# Mutating a minibinder against ribosomal protein bS6

The target was small ribosomal subunit protein bS6 from an unclassified Candidatus Omnitrophota organism.

Target sequence: MENYEGLFIIKPDIKEEDAKGVLKVITEALVKNGGAVKKEDIWGKRQLAYPVKKFKEGFYYKLEFTASTSSIAKLEETYRLNADILRTMITRR

Starting binder sequence: SEKEALKEVINEVKKNVKDLDEFKKNPEFLLFTLKNVILGMIEEAEEEIEEEEEEEEKEEKKEKIYDLKAVYLTLKKIHEEDPKEILKLLQ

In silico complex, binder last:
């Protein structure tokens, strides 16, 4: 088990209450794969310095968590397939 | 070169961000911002390669992608070791 930090950029054109649902999907996928949430940090909607899939802004969600190194690739693939998640950037801490 | 690619990424952030004080308060936000710019530049270059018919032009874009990936790895190491070091790139 290792410590990780992830930043997720979520589509800006969904309702804020639905964005919280995406946050839940993110954390549930982590736990389902044997990980654990350490800290959540909601940075909110922000302008993007470079557009992602033509969106000029996104909802920023930072997650500190533990996970096995072997599960990271599966998590990244799961998040990549989610249409509401524009970007996933996981960094080992 | 990786050095030239890094300068291009930094310039893109400076050009598109109006409030640099947030980065000074949050080095991790700067790191994530730079990483997102790099990934965006790589994606754009990959699309350009698919549309390009000339091999010399394709090879030039592939070299840019290679350099951007090298910058990405450098930023990843900074993020893992000491995120605050990234603030030196703004000076």
């Amino acid at each position: 088990m290792e410590n990780y930090e992830g930043l997720f950029i979520i589509k800006p054109d969904i309702k804020e209450e639905d964005a919280k649902g995406v946050l839940k999907v993110i954390t549930e996928a982590l736990v389902k794969n044997g990980g654990a949430v350490k800290k959540e940090d909601i940075w909110g909607k922000r302008q993007l310095a470079y557009p992602v899939k033509k969106f000029k802004e996104g909802f920023y969600y930072k997650l500190e968590f533990t996970a096995s190194t072997s599960s990271i690739a599966k998590l990244e693939e799961t998040y990549r397939l989610n249409a509401d998640i524009l970007r996933t950037m996981i960094t080992r801490r | 070169s990786e050095k030239e690619a890094l300068k291009e990424v930094i310039n893109e952030v400076k050009k598109n961000v109006k409030d640099l004080d947030e980065f000074k308060k949050n080095p991790e936000f700067l790191l994530f911002t730079l990483k997102n710019v790099i990934l965006g530049m790589i994606e754009e270059a990959e699309e350009e390669i698919e549309e390009e018919e000339e091999e010399e032009e394709k090879e030039e874009k592939k070299e840019k992608i290679y350099d951007l990936k090298a910058v990405y790895l450098t930023l990843k190491k900074i993020h893992e070791e000491d995120p605050k070091e990234i603030l030196k790139l703004l000076q």

Every structure and binding outcome here came from computation, not from experiment.

## H79N

The first candidate put asparagine in place of His79, in the binder's fourth helix, which hydrogen-bonded to the target's Glu5 and rested against its Thr91. The prediction was that H79N would impair engagement with the target.

Asn79 only grazed the target's Arg93. Packing also shifted elsewhere, with the binder's Phe32 and Asn36 leaving the target's Met89. Asparagine was probably too short to take over the bond to Glu5.

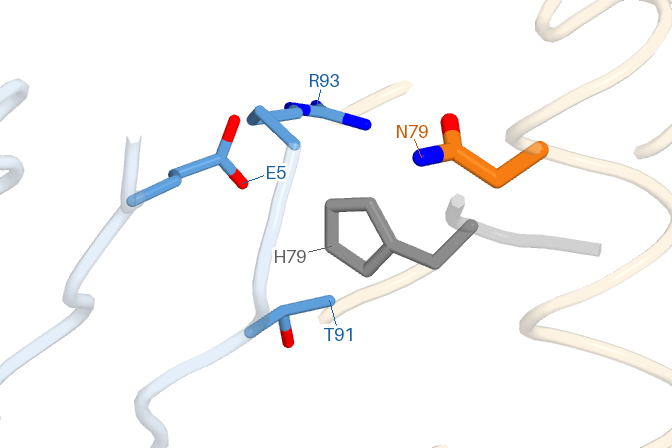
H79N, with the old side chain in gray, the new one in orange, and target residues Glu5, Thr91 and Arg93 in blue. Dashes in these pictures mark polar contacts in a single prediction; only those that persist from model to model count as bonds in the text.

## F32E

Phe32, in the binder's third helix, lay across the target's strands at Glu5, Leu7, Trp43 and Met89. Our calculations indicated that F32E strongly disfavored complex formation.

The binder could no longer be placed reliably. Glutamate would remove the ring from a largely hydrophobic patch and bring a negative charge near Glu5, and either could have been costly.

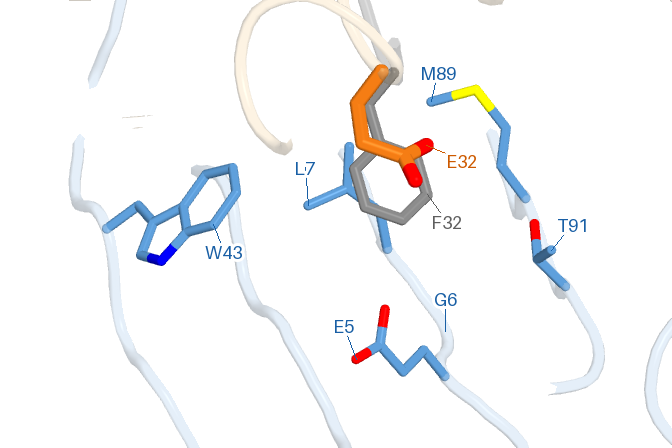
F32E among target residues including Glu5, Leu7, Trp43 and Met89.

## F32L

This candidate offered leucine to the same patch around the target's Leu7, Trp43 and Met89. When F32L was introduced into the baseline, still the starting design, predicted binding declined sharply.

Again no trustworthy arrangement emerged. Hydrophobicity alone was apparently insufficient, suggesting that the site needed the breadth and flatness of a ring.

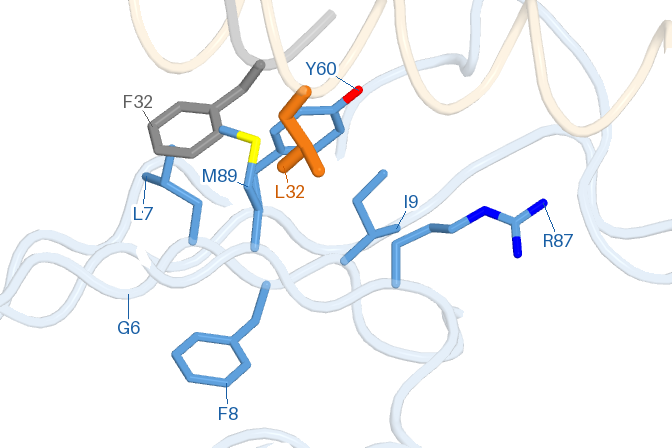
F32L with target residues including Leu7, Ile9, Tyr60 and Met89.

## H79Y

Tyrosine replaced the binder's His79, putting a larger ring beside the target's Glu5 and Thr91. For modelled binding, H79Y was harmful.

Tyr79 found no lasting partner. The binder's Lys35 also lost its hydrogen bond to the target's Thr91, and its Glu28 lost a salt bridge to the target's Arg93, though some packing was gained elsewhere. Tyrosine may have been too bulky to sit where histidine did.

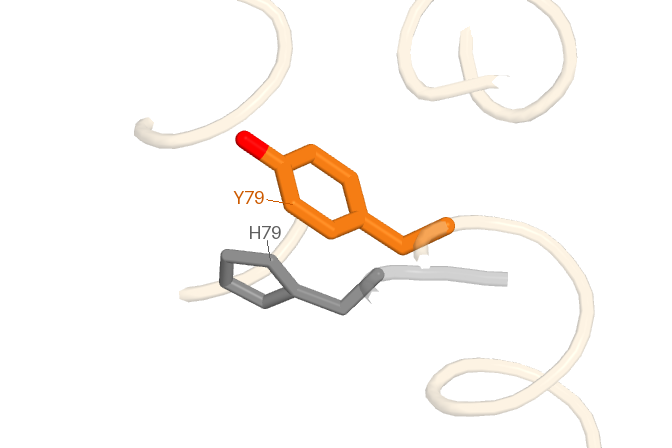
H79Y, with the old binder laid onto the new pose and no target residue near enough to draw.

## P83Q

Pro83, in the binder's fifth helix, only brushed the target's Arg93. If the binder took on P83Q, its engagement was expected to be preserved.

Gln83 made similarly faint contact with the target's Glu5, as might be expected at the rim of an interface. With no clear gain, the mutation was not kept.

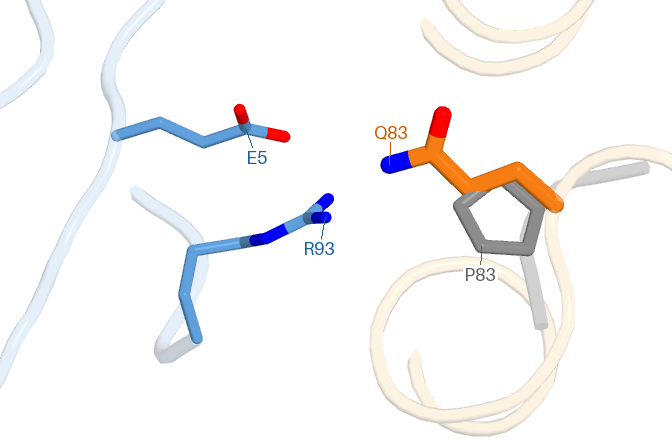
P83Q near target residues Glu5 and Arg93.

## N36K

Asn36, in the binder's third helix, hydrogen-bonded to the target's Arg87 and Tyr50 backbone while leaning on its Met89. The calculations indicated that N36K heavily disfavored complex formation.

The modelled complex was too uncertain to read contacts from. Lysine probably could not reproduce the short amide's bonding geometry, and its charge would be unwelcome beside Arg87.

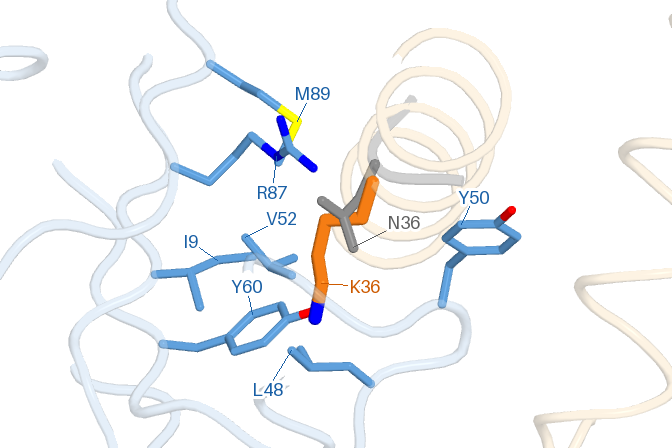
N36K laid onto the earlier design's pose, with target residues including Tyr50, Arg87 and Met89.

## G40W

One helical turn further along, the binder's Gly40 lay just within reach of the target's Tyr50 and Arg87. When G40W entered the baseline, computed binding fell steeply.

No dependable binding mode was found. Glycine's sparse contacts may have reflected a close approach of the helix to the target, with no room for an indole.

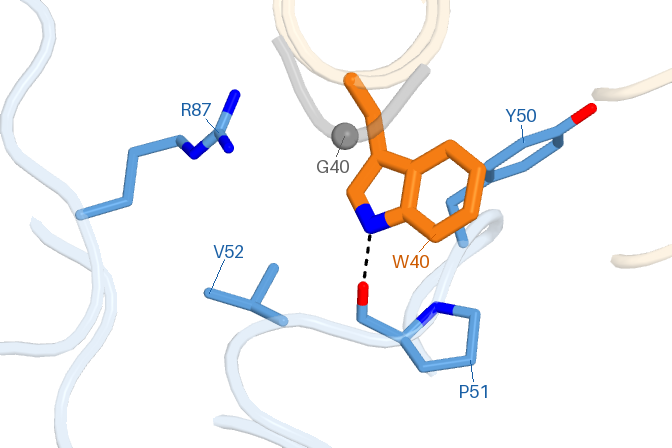
G40W with target residues Tyr50, Pro51, Val52 and Arg87.

## L39I

Leu39, also in the binder's third helix, nestled against the target's Arg87 and Met89. For predicted binding, L39I was very harmful.

Ile39 touched the same residues, so the contacts did not explain the loss. Branching closer to the backbone might have strained the helix or altered the fit.

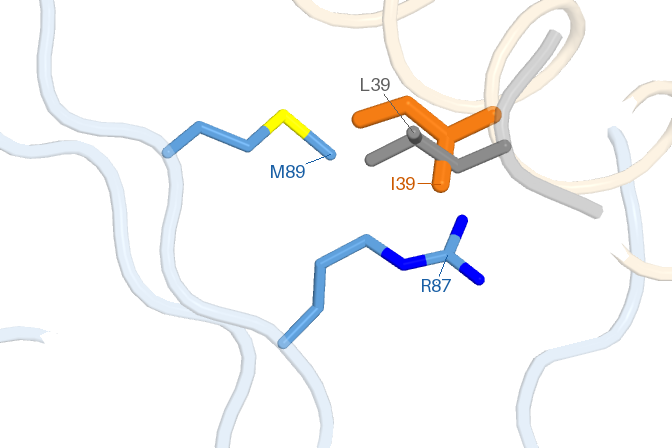
L39I beside target residues Arg87 and Met89.

## E22W

Glu22, in the binder's second helix, formed a salt bridge with the target's Arg46. With E22W, the binder's engagement was predicted to be impaired.

Trp22 lay against the target's Trp43 and Arg46, but the salt bridge was gone. So were the links from the binder's Glu28 and Lys35 to the target's Arg93 and Thr91, respectively. The added packing seemingly did not repay these polar losses.

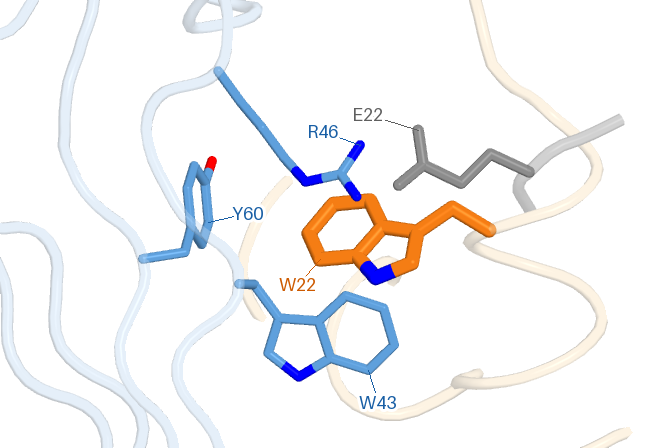
E22W with target residues Trp43, Arg46 and Tyr60.

## F32Y

This mutation added a hydroxyl to the binder's Phe32, the ring covering the target's Glu5, Leu7, Trp43 and Met89. Our calculations indicated that F32Y strongly favored complex formation, and the candidate became the baseline.

Tyr32 retained all that packing and added a hydrogen bond to Glu5. It probably suited both parts of the site, giving a ring to the hydrophobic residues and a donor to the neighboring carboxylate.

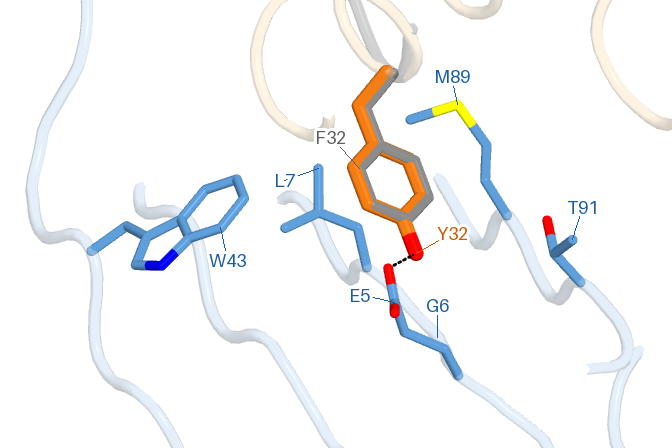
F32Y among target residues including Glu5, Leu7, Trp43 and Met89.

## H79L

In the new baseline, the binder's His79 still met the target's Glu5 and Thr91, and its backbone hydrogen-bonded to the target's Arg93. When H79L was introduced, predicted binding dropped markedly.

Leu79 made contact with Thr91 and Arg93 but formed no hydrogen bonds to the target. Asparagine, tyrosine and leucine all lost the bond to Glu5, suggesting that histidine's value lay in placing a polar group at the proper distance.

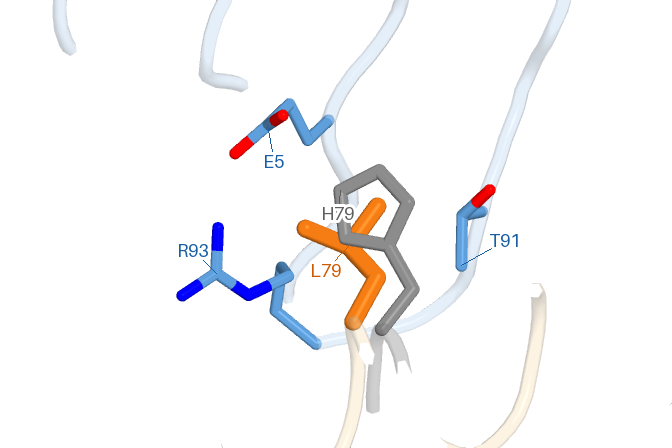
H79L with target residues Glu5, Thr91 and Arg93.

## E22N

Here a neutral amide replaced the binder's Glu22, the salt-bridge partner of the target's Arg46. For computed binding, E22N was detrimental.

Asn22 held no persistent contact with the target. Since a large aromatic and a small polar residue both fared worse than glutamate, the charge pairing was probably what mattered.

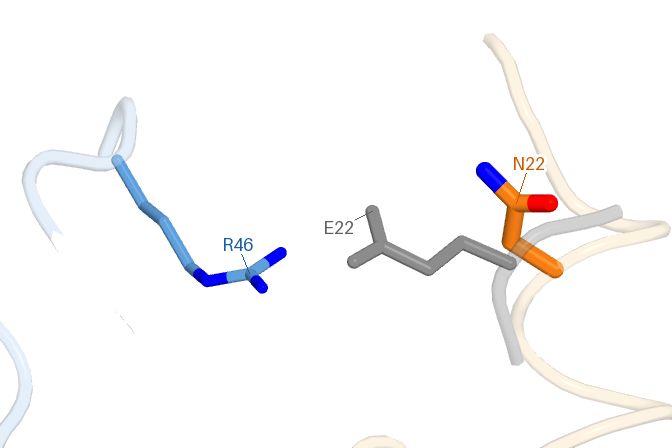
E22N and the target's Arg46.

## E43D

Glu43, in the binder's third helix, made a salt bridge with the target's Arg87. If the binder took on E43D, its engagement was expected to weaken.

Asp43 kept the bridge, leaving no obvious cause among the contacts. The shorter side chain may have reached the arginine with poorer geometry.

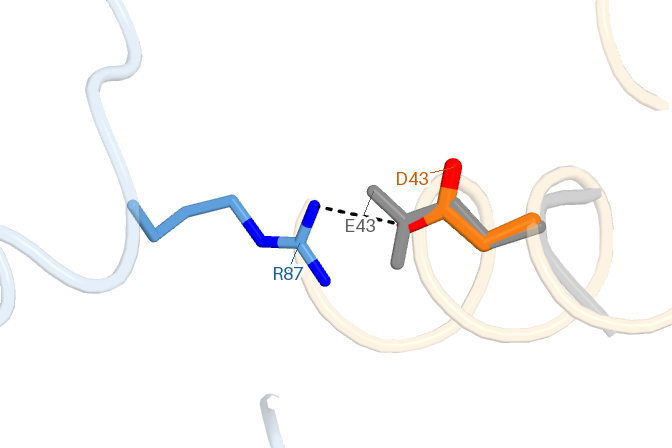
E43D and the target's Arg87.

## Y32I

Isoleucine replaced the binder's Tyr32, which bonded to the target's Glu5 and covered its Leu7, Trp43 and Met89. By our calculations, Y32I greatly disfavored complex formation.

As with glutamate and leucine here, the binder's placement became uncertain. The missing aromatic ring was the likeliest common cause.

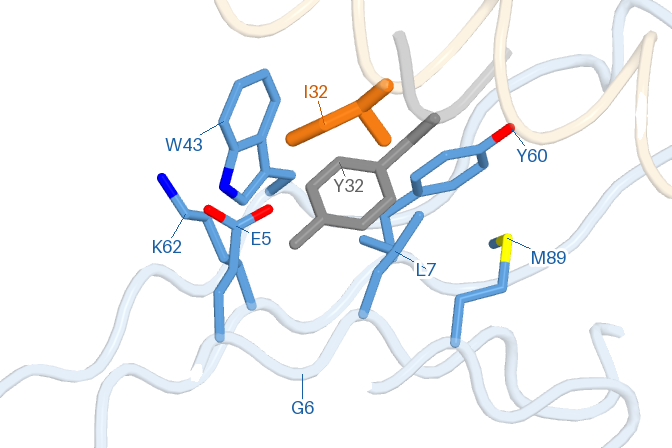
Y32I among target residues including Glu5, Leu7, Trp43 and Met89.

## K76Q

Lys76, in the binder's fourth helix, made only glancing contact with the target's Thr91. When K76Q was introduced into the baseline, predicted binding improved, and the mutation was carried forward alongside F32Y.

Gln76 settled against Thr91 and hydrogen-bonded both to it and to the backbone of the target's Ile90. An amide can donate and accept hydrogen bonds, which probably suited this strand better than lysine's charged tip.

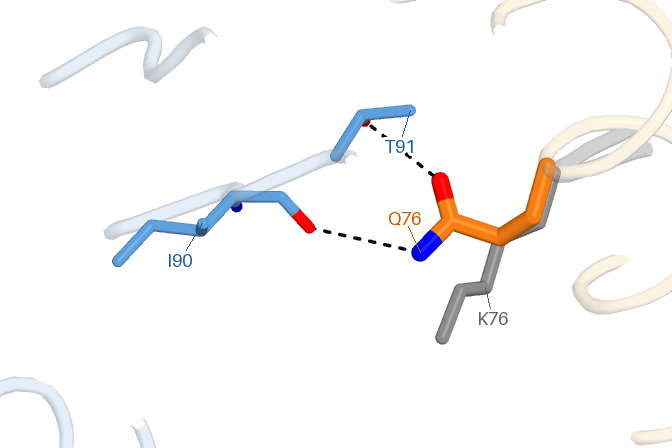
K76Q beside target residues Ile90 and Thr91.

## F29Y

Phe29, in the binder's third helix, sat against the target's Trp43, Arg46 and Tyr60. For modelled binding, F29Y was essentially inconsequential, and the baseline kept phenylalanine.

Tyr29 preserved the packing but gained no hydrogen bond to the target. Unlike the hydroxyl at position 32, this one apparently found no partner.

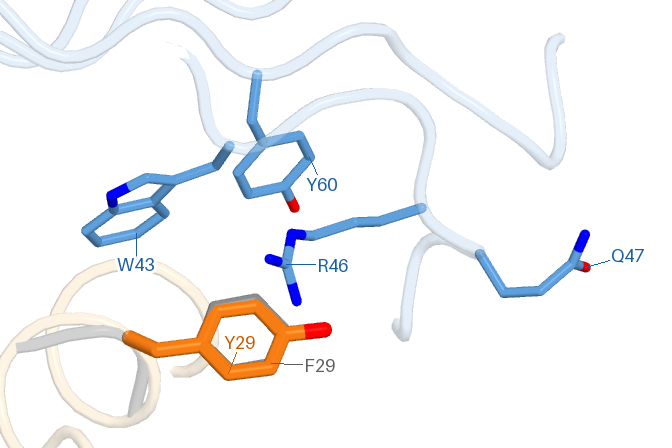
F29Y with target residues Trp43, Arg46, Gln47 and Tyr60.

## The resulting design: F32Y+K76Q

The best design was F32Y+K76Q. It was predicted to bind far better than the starting binder, and its interface was modelled with confidence.

Final binder sequence: SEKEALKEVINEVKKNVKDLDEFKKNPEFLLYTLKNVILGMIEEAEEEIEEEEEEEEKEEKKEKIYDLKAVYLTLQKIHEEDPKEILKLLQ

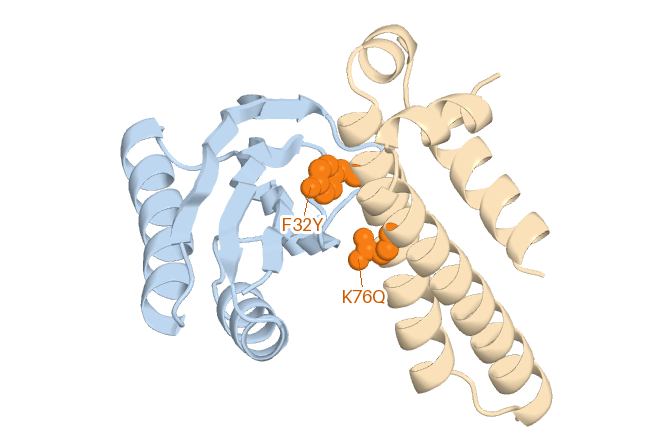
The whole final complex, with the target in pale blue, the binder in pale orange and the side chains changed by F32Y+K76Q as orange spheres.

## What this target wants from a binder

The predictions favored a binder whose third helix lay across the target's strands, anchored by an aromatic ring at position 32. Tyrosine did best, covering the target's Leu7, Trp43 and Met89 while bonding to its Glu5. Position 29 accepted either phenylalanine or tyrosine. Facing the target's Tyr50, Arg87 and Met89, the models preferred the binder's Asn36, Leu39, Gly40 and Glu43, though each was compared with only one alternative.

Around that helix, the predictions favored well-placed polar groups: glutamate at binder position 22 for the target's Arg46, glutamine at 76 for its Ile90 backbone and Thr91, and histidine at 79 for its Glu5. Binder position 83 tolerated either proline or glutamine.

The changes to avoid, by these calculations, were removing the ring at 32, putting lysine at 36 or bulk at 40, and giving up the polar contacts at 22 or 79, even in exchange for packing. Conservative mutations also deserved caution, since L39I and E43D kept their partners and still lowered predicted binding.